# Fitting a nanobody to a helix and its flanking loops on an acetyltransferase

The site on this Bacillota acetyltransferase poses a mixed chemical problem. A helix displays tyrosines and aliphatic side chains among polar amides, while the nearby loops carry acidic groups. A binder has to cover the nonpolar surface without leaving buried polar groups short of partners.

Target sequence: MQLKPYEDKYKNQVIALILYLQNYDNKVDLSLEEQPDMNAIPRYYFETGGNFWIVVNDEDLVVGTIGFLVKGKTGVLKKFFVHPDYRGRDKGVSTPLYDKLIETAKEKELDAIVLDTPANCHAAHRFYEKKGFVRIEKDDLPVQYDYPDRDSLLFLLEL

Starting nanobody sequence: EVQLVESGGGLVRAGGSLRLSCAASLRFSDDNLSVFGWFRQDPGKEREFVAAIIVVSGLTSYPDSVKGRFTISKDNARNAVYLQMNNLKPEDTAVYYCAVWMLEEGSGKLGQYWGQGTQVTVSS

Modelled complex:
């Protein structure tokens, strides 16, 4: 397993993995058109002061992703997806991705991380709550950002 | 429009094996964003996910109910997806459907296409 910044050679693998997990696994009907950031990750994530990390297995296949946006003093966690066979603390995919985002946010001296997640993604809710995120309402968001709202819940972590 | 044609269903005794095939009208190797899946459905019940394969990577996924018994695979030369079903149980009796999710040219929307299904019956 290797954690590394996104590169355009992985573009199709990243898009296919995320759409698969959104539509097959989470049963959230999302299109690529609704998510223009996936088709232009360097522009949306890197050129705006954020990052986008991936984990590749020993066959150079993308098995996990996490996106990081920076808006003022707030980070936004986006596109955190891990292939089902690579989930769990012993797989070395989810935790390294999450820790890299948090480490980077602290290095940038950000005040908070926010995220949105569909209401039906109960495992994600438990993960974020164990990491210290608290549920907030839309009016409590410290920054505005675009997300495809599918009964989404919002979470905030103060740093 | 993508056409999917399933074959290989039939009647088999518990403990036996079947191999389902799904022939696609589009080339797999030229569509890096496609995800193919097998689903199954008993009358009066919801369609159940059985297996998926991400064409660009070859990564596969299975629910616990079939993991270790079923294997999805692809053959780029034949534009086909297969489901190898081993150690079959009466609970595996269902109509099996092949499906594909792929980006429609021009719109960027995700299209979903289904085959007509093939019956698998596992007798005690």
């Amino acid at each position: 397993m290797q954690l590394k910044p996104y590169e355009d050679k992985y573009k199709n693998q990243v898009i296919a993995l995320i759409l698969y997990l959104q539509n097959y696994d989470n049963k959230v009907d999302l299109s690529l058109e609704e998510q223009p950031d996936m088709n232009a990750i360097p522009r949306y994530y890197f050129e705006t002061g954020g990052n986008f990390w991936i984990v590749v297995n020993d066959e150079d296949l993308v098995v996990g992703t996490i996106g990081f946006l920076v808006k003022g003093k707030t980070g936004v966690l986006k596109k955190f997806f891990v292939h089902p066979d690579y989930r769990g603390r012993d797989k070395g995919v989810s935790t390294p991705l999450y820790d890299k985002l948090i480490e980077t946010a602290k290095e940038k001296e950000l005040d908070a991380i926010v995220l949105d997640t569909p209401a039906n993604c109960h495992a994600a809710h438990r993960f974020y709550e164990k990491k210290g995120f608290v549920r907030i309402e839309k009016d409590d968001l410290p920054v505005q950002y675009d997300y495809p709202d599918r009964d989404s819940l919002l979470f905030l972590l103060e740093l | 429009e993508v056409q999917l044609v399933e074959s290989g269903g039939g009647l088999v005794r518990a403990g036996g094996s079947l191999r389902l095939s799904c022939a696609a009208s589009l080339r797999f190797s030229d569509d890096n964003l496609s995800v193919f899946g097998w689903f199954r459905q008993d009358p009066g019940k919801e369609r159940e996910f059985v297996a998926a394969i991400i064409v660009v990577s070859g990564l596969t996924s299975y629910p616990d109910s079939v993991k270790g018994r079923f294997t999805i695979s692809k053959d780029n030369a034949r534009n086909a997806v297969y489901l190898q079903m081993n150690n079959l149980k009466p609970e595996d009796t269902a109509v099996y459907y092949c499906a594909v999710w792929m980006l429609e040219e021009g719109s960027g929307k995700l299209g979903q296409y289904w085959g007509q299904g093939t019956q698998v019956t596992v007798s005690s």

All structures, and the effect of every substitution, are computed predictions rather than measurements. Numbering is sequential along each chain and follows no antibody scheme.

At the start, all three of the nanobody's binding loops, CDR1 to CDR3, meet the helix that runs from target Asn12 to Tyr24. CDR2 also reaches target His83, and framework Lys67 forms a salt bridge with target Asp85.

## 1. L33S+V35I+L110I

Binder Leu33 rests on target Asn12 and Ile15, Val35 on target Tyr20, and Leu110 on target Asn23. Replacing them brings a large predicted loss. Ser33 only grazes the helix, Ile35 adds target Tyr24, and Ile110 moves to target Leu19. The isoleucines may fit poorly despite their new contacts, but no substitution can be blamed alone.

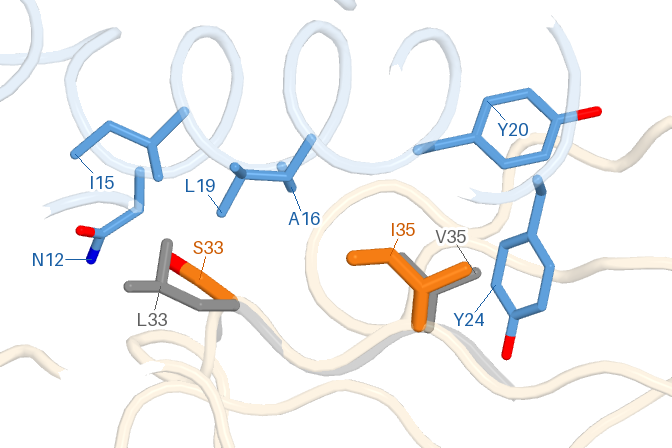
V35I and L33S near target Asn12, Ile15, Tyr20 and Tyr24, with old side chains gray, new ones orange and target residues blue. These views use one predicted model apiece and draw its polar contacts as dashes; the text goes by what most predictions agree on, which may be fewer bonds.

## 2. N32T+L33H+V56L

Binder Asn32 has no steady partner, while Leu33 and Val56 share target Asn12 and touch target Ile15 and Gln13, respectively. Predicted binding is far weaker, and the candidate cannot be placed reliably. Crowding at this end of the helix is one possible cause.

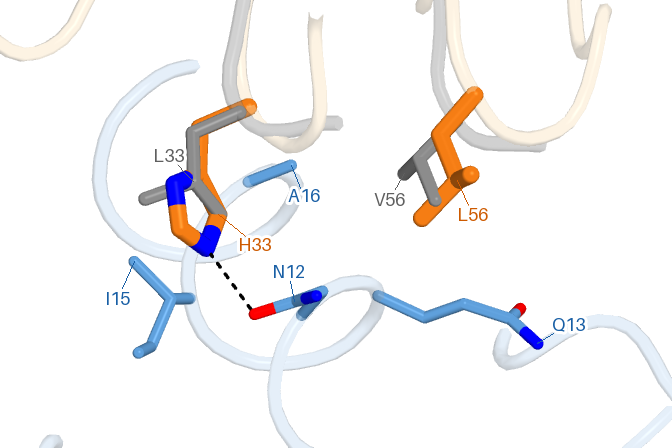
L33H and V56L beside target Asn12, Gln13, Ile15 and Ala16.

## 3. L33F+G37I+L103I

Binder Leu33 lies against target Asn12 and Ile15, Gly37 makes no lasting contact, and Leu103 meets target Leu32. The modelled interaction gets much weaker. Phe33 keeps the same partners, Ile37 reaches target Tyr24, and Ile103 switches to target Leu19. These contacts do not explain the loss.

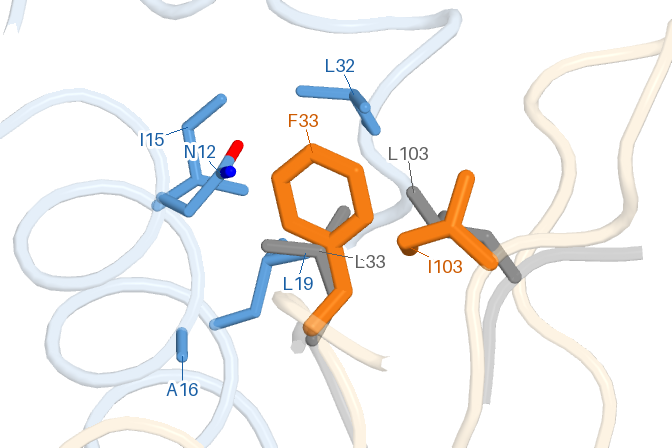
L33F and L103I with target Asn12, Ile15, Leu19 and Leu32.

## 4. V35L+S107H+K109E

Binder Val35 sits on target Tyr20, while Ser107 and Lys109 brush target Glu33 and Ser31, respectively. Predicted affinity is far lower, with no dependable bound arrangement. Glu109 could be repelled by the acidic target loop, although the other substitutions may matter as much.

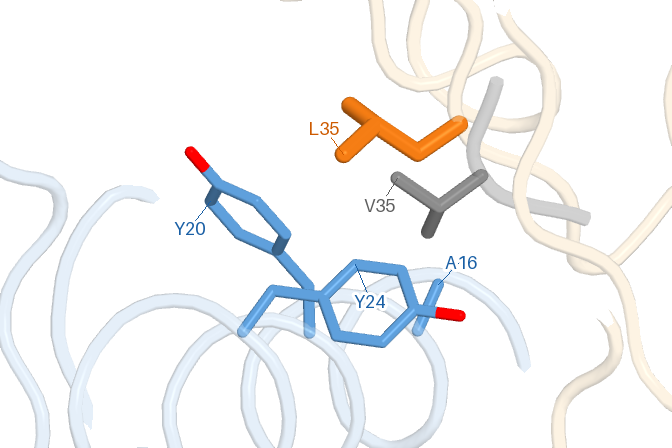
V35L near target Ala16, Tyr20 and Tyr24.

## 5. I54V+V56Q+L110T

Binder Ile54 covers target Leu17 and Tyr20, Val56 meets target Asn12 and Gln13, and Leu110 touches target Asn23. The combination is predicted to diminish binding sharply, and its placement is uncertain. Each substitution shrinks a nonpolar side chain or makes it polar, which plausibly erodes packing along the helix.

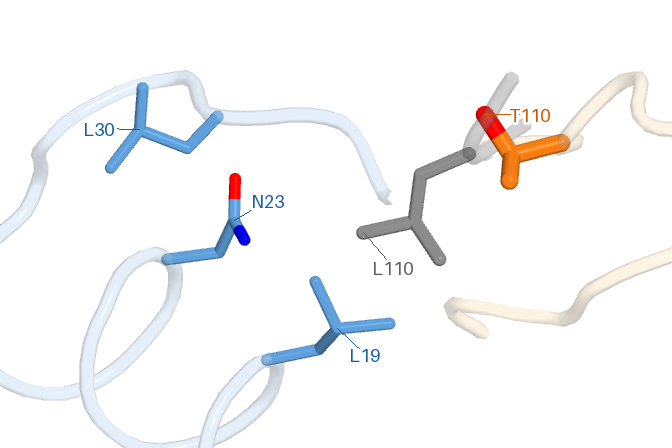
L110T, with the variant laid onto the earlier design's pose, near target Leu19, Asn23 and Leu30.

## 6. F36S+L59D

Binder Phe36 has no steady target contact, whereas Leu59 nestles against target Leu61, Val63 and His83. The predicted loss is large, and no convincing complex emerges. Aspartate would be costly to bury in that largely nonpolar patch, and losing Phe36 may disturb the nanobody's own packing.

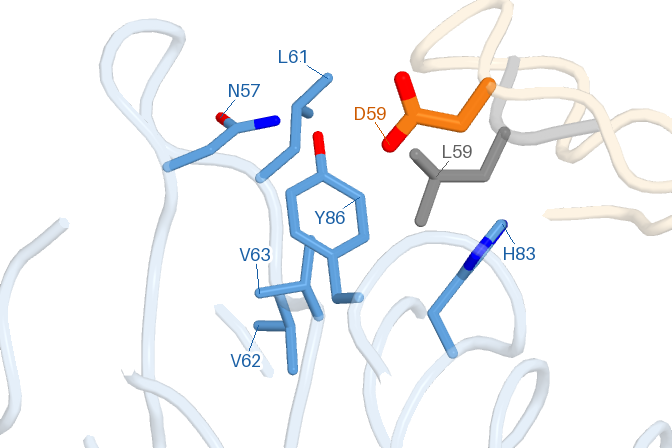
L59D among target Leu61, Val63 and His83.

## 7. W101L+K109R+L110V

In CDR3, Trp101 leans on target Tyr24, Lys109 skims target Ser31, and Leu110 contacts target Asn23. Predicted binding is stronger, and this candidate replaces the starting design as the running best.

Leu101 touches both target Asn23 and Tyr24, Val110 settles on target Ser31, and Arg109 lightly contacts target Glu33. Binder Gly108 gains a backbone-to-backbone hydrogen bond with that glutamate, and binder Ser61 now meets target Tyr20. The smaller side chains may let CDR3 sit better against the target loop, though the credit belongs to the set.

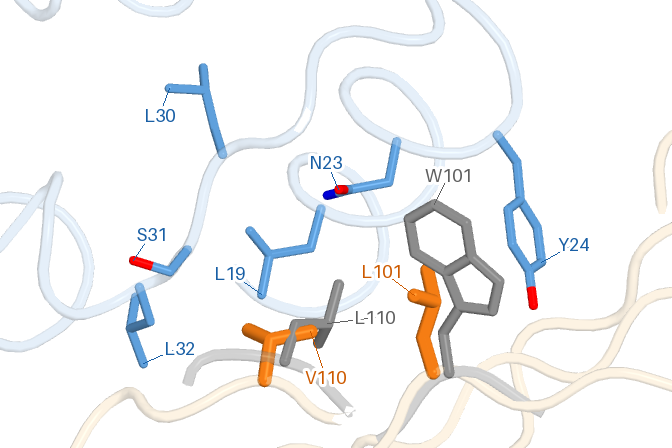
W101L and L110V with target Asn23, Tyr24 and Ser31.

## 8. T60H

Binder Thr60 makes a backbone hydrogen bond to target His83. With histidine, predicted affinity is lower. That bond survives, but the one between binder Gly108 and target Glu33 disappears, suggesting that a CDR2 change can alter how CDR3 sits.

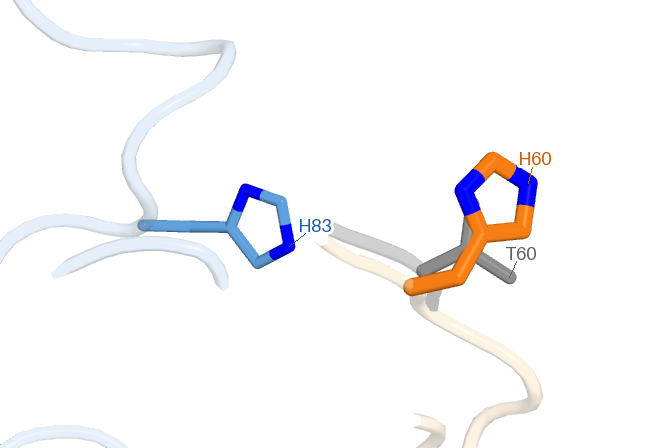
T60H beside target His83.

## 9. V35F+T60N

In the running best, Val35 touches target Tyr20 and Tyr24, and Thr60 bonds to target His83. The modelled interaction gets weaker. Phe35 retains only target Tyr20, Asn60 has no steady contact, and binder Gly108 loses its hydrogen bond. The ring may be too bulky beside the tyrosines, but its effect is not isolated.

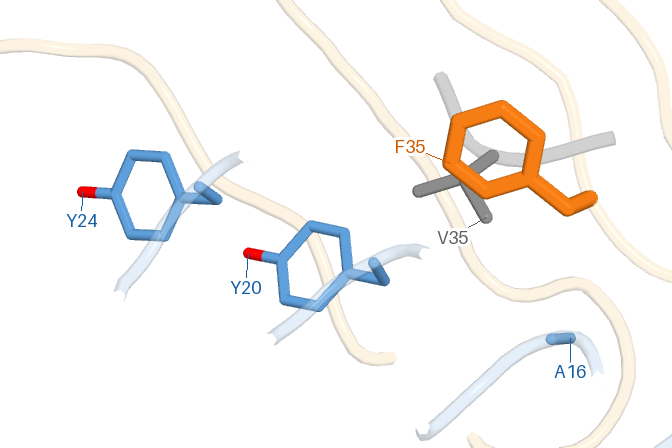
V35F near target Ala16, Tyr20 and Tyr24.

## 10. S57N+L101F+V110L

Binder Ser57 grazes target Gln13 and Leu61, Leu101 contacts target Asn23 and Tyr24, and Val110 meets target Ser31. The result is a predicted loss. Asn57 hydrogen-bonds to target Gln13, Phe101 keeps the same partners, and Leu110 lies on target Leu19 and Asn23. However, binder Ser61 loses its packing and binder Gly108 its bond, so the added CDR3 bulk may undo the earlier fit.

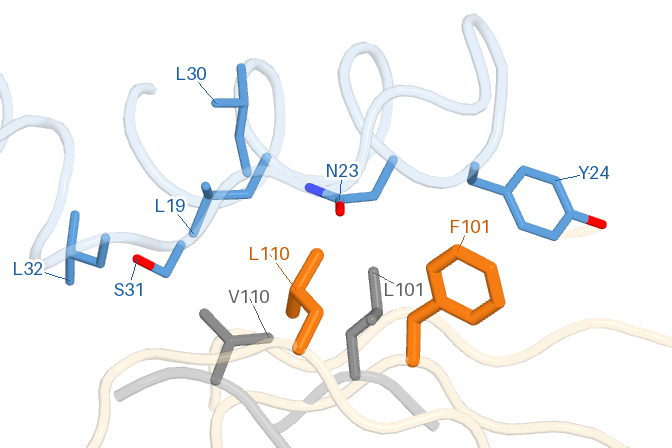
V110L and L101F with target Leu19, Asn23, Tyr24 and Ser31.

## 11. L59S

Binder Leu59 lies against target Leu61 and His83. This single substitution makes predicted binding far weaker. Ser59 scarcely reaches the histidine. Although binder Arg109 gains packing against target Glu33, binder Gly108 and Val110 lose their holds on that loop. Leucine's nonpolar bulk probably helps steady the whole interface.

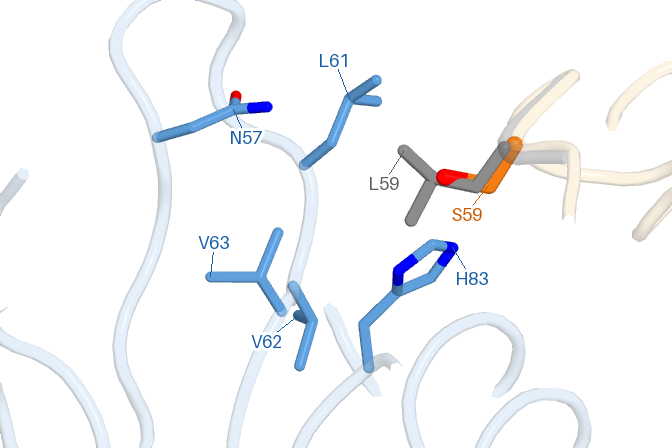
L59S near target Leu61, Val63 and His83.

## 12. D31E+L33F+L59N

Binder Asp31 brushes target Asn12, Leu33 rests on that same residue, and Leu59 meets target Leu61 and His83. Predicted affinity is much lower, and the binding geometry is unresolved. As with serine, a polar residue at binder position 59 may be enough to explain the drop.

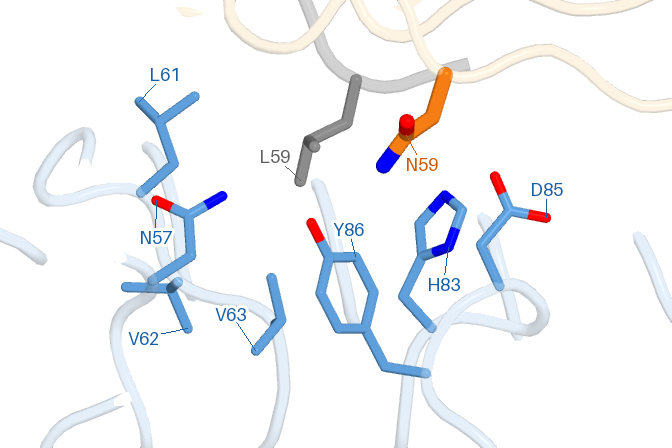
L59N with target Leu61, Val63, His83 and Asp85.

## 13. A52K

The methyl group of binder Ala52 touches target Tyr20. Lysine is predicted to diminish binding. It lies along target Tyr20 and Tyr24 and forms a salt bridge with target Asp25, but binder Ser61 loses its hydrogen bond and packing with target Tyr20, and binder Gly108 loses its bond. The new charge pair apparently does not repay what the long side chain disrupts.

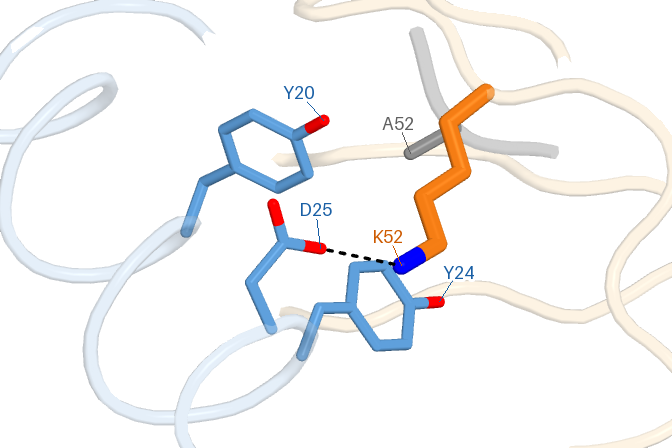
A52K beside target Tyr20, Tyr24 and Asp25.

## 14. I54F

Binder Ile54 sits over target Leu17 and Tyr20. The modelled interaction gets stronger, and I54F joins the running best.

Phe54 keeps both partners and adds target Ala16, so its broad ring probably covers this nonpolar helix face more fully. Elsewhere, binder Arg109 gains a salt bridge with target Asp29, Leu59 regains target Val63, and Leu101 reaches target Tyr20. Some tyrosine contacts made by binder Val35, Ala52 and Ser61 are given up.

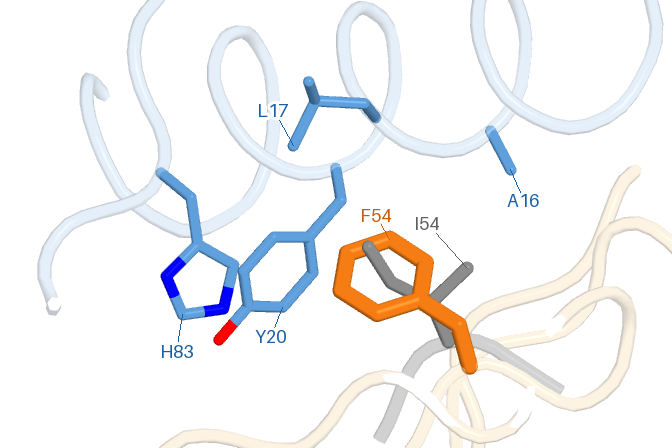
I54F with target Ala16, Leu17, Tyr20 and His83.

## 15. L33S+T60N

Binder Leu33 now touches target Asn12 and Ala16, and Thr60 has its backbone bond to target His83. The pair yields a predicted gain and is carried forward.

Ser33 contacts target Asn12 and Ile15, Asn60 keeps the bond, and the nanobody shifts. Binder Asp31 gains a backbone hydrogen bond to target Asn12, and Val35 adds target Ala16 and Tyr24, while Leu59 leaves target Leu61 and Val63. Both substitutions appear in earlier losing candidates, so their value may depend on the surrounding sequence.

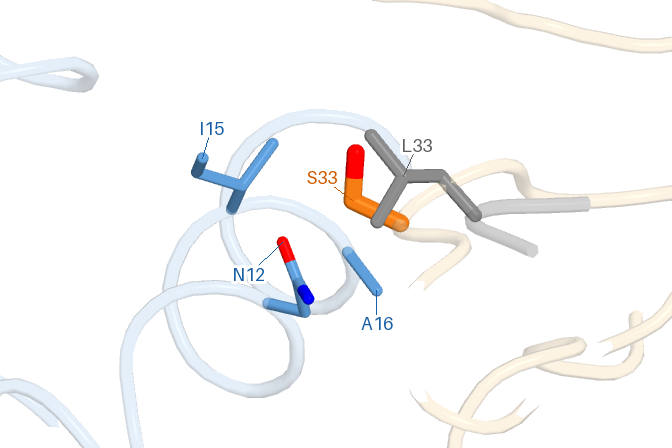
L33S near target Asn12, Ile15 and Ala16.

## 16. G37L+L59F+L101F

Binder Gly37 just reaches target Tyr24, Leu59 rests on target His83, and Leu101 contacts target Leu19, Asn23 and Tyr24. Predicted binding is far weaker, with no trustworthy placement. Every substitution adds bulk, which may overfill the interface.

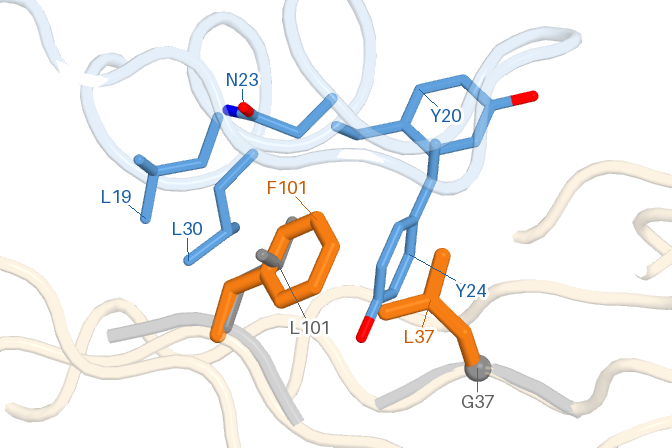
L101F and G37L, with the variant laid onto the earlier design's pose, near target Leu19, Tyr20, Asn23 and Tyr24.

## The resulting design and what the target favors

Candidate 15 is the overall best. It carries L33S+I54F+T60N+W101L+K109R+L110V, its modelled interface is confident, and its predicted binding is far stronger than that of the starting design.

Final sequence: EVQLVESGGGLVRAGGSLRLSCAASLRFSDDNSSVFGWFRQDPGKEREFVAAIFVVSGLNSYPDSVKGRFTISKDNARNAVYLQMNNLKPEDTAVYYCAVLMLEEGSGRVGQYWGQGTQVTVSS

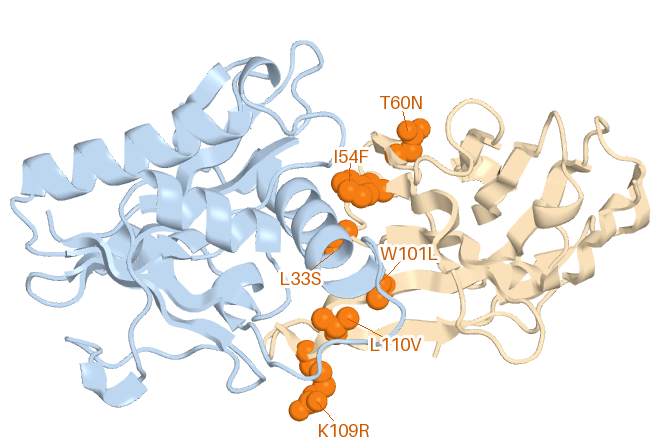
The whole final complex, with the target pale blue, the binder pale orange and side chains that differ from the start as orange spheres.

The predictions favor nonpolar cover for the target helix, especially Tyr20 and Tyr24. An aromatic ring at binder position 54 has the clearest support, alongside compact Val35 and Ala52 and framework Phe39 and Phe49. Leucine is preferred at binder position 59, against target His83. Binder Ser33 and Asn60 are supported only as a pair in this background.

In CDR3, the favored set is Leu101, Arg109 and Val110. It puts modest aliphatic side chains on target Leu19 and a positive charge beside the acidic loop, where Arg109 finally pairs with target Glu34. Binder Ser107 and Gly108 bond backbone to backbone with target Gln35.

The predictions argue against small polar residues at binder position 59, lysine at 52 and histidine at 60. Extra bulk at binder positions 35, 37 and 101 and a negative charge at 109 also look unfavorable, though that evidence comes only from combined substitutions.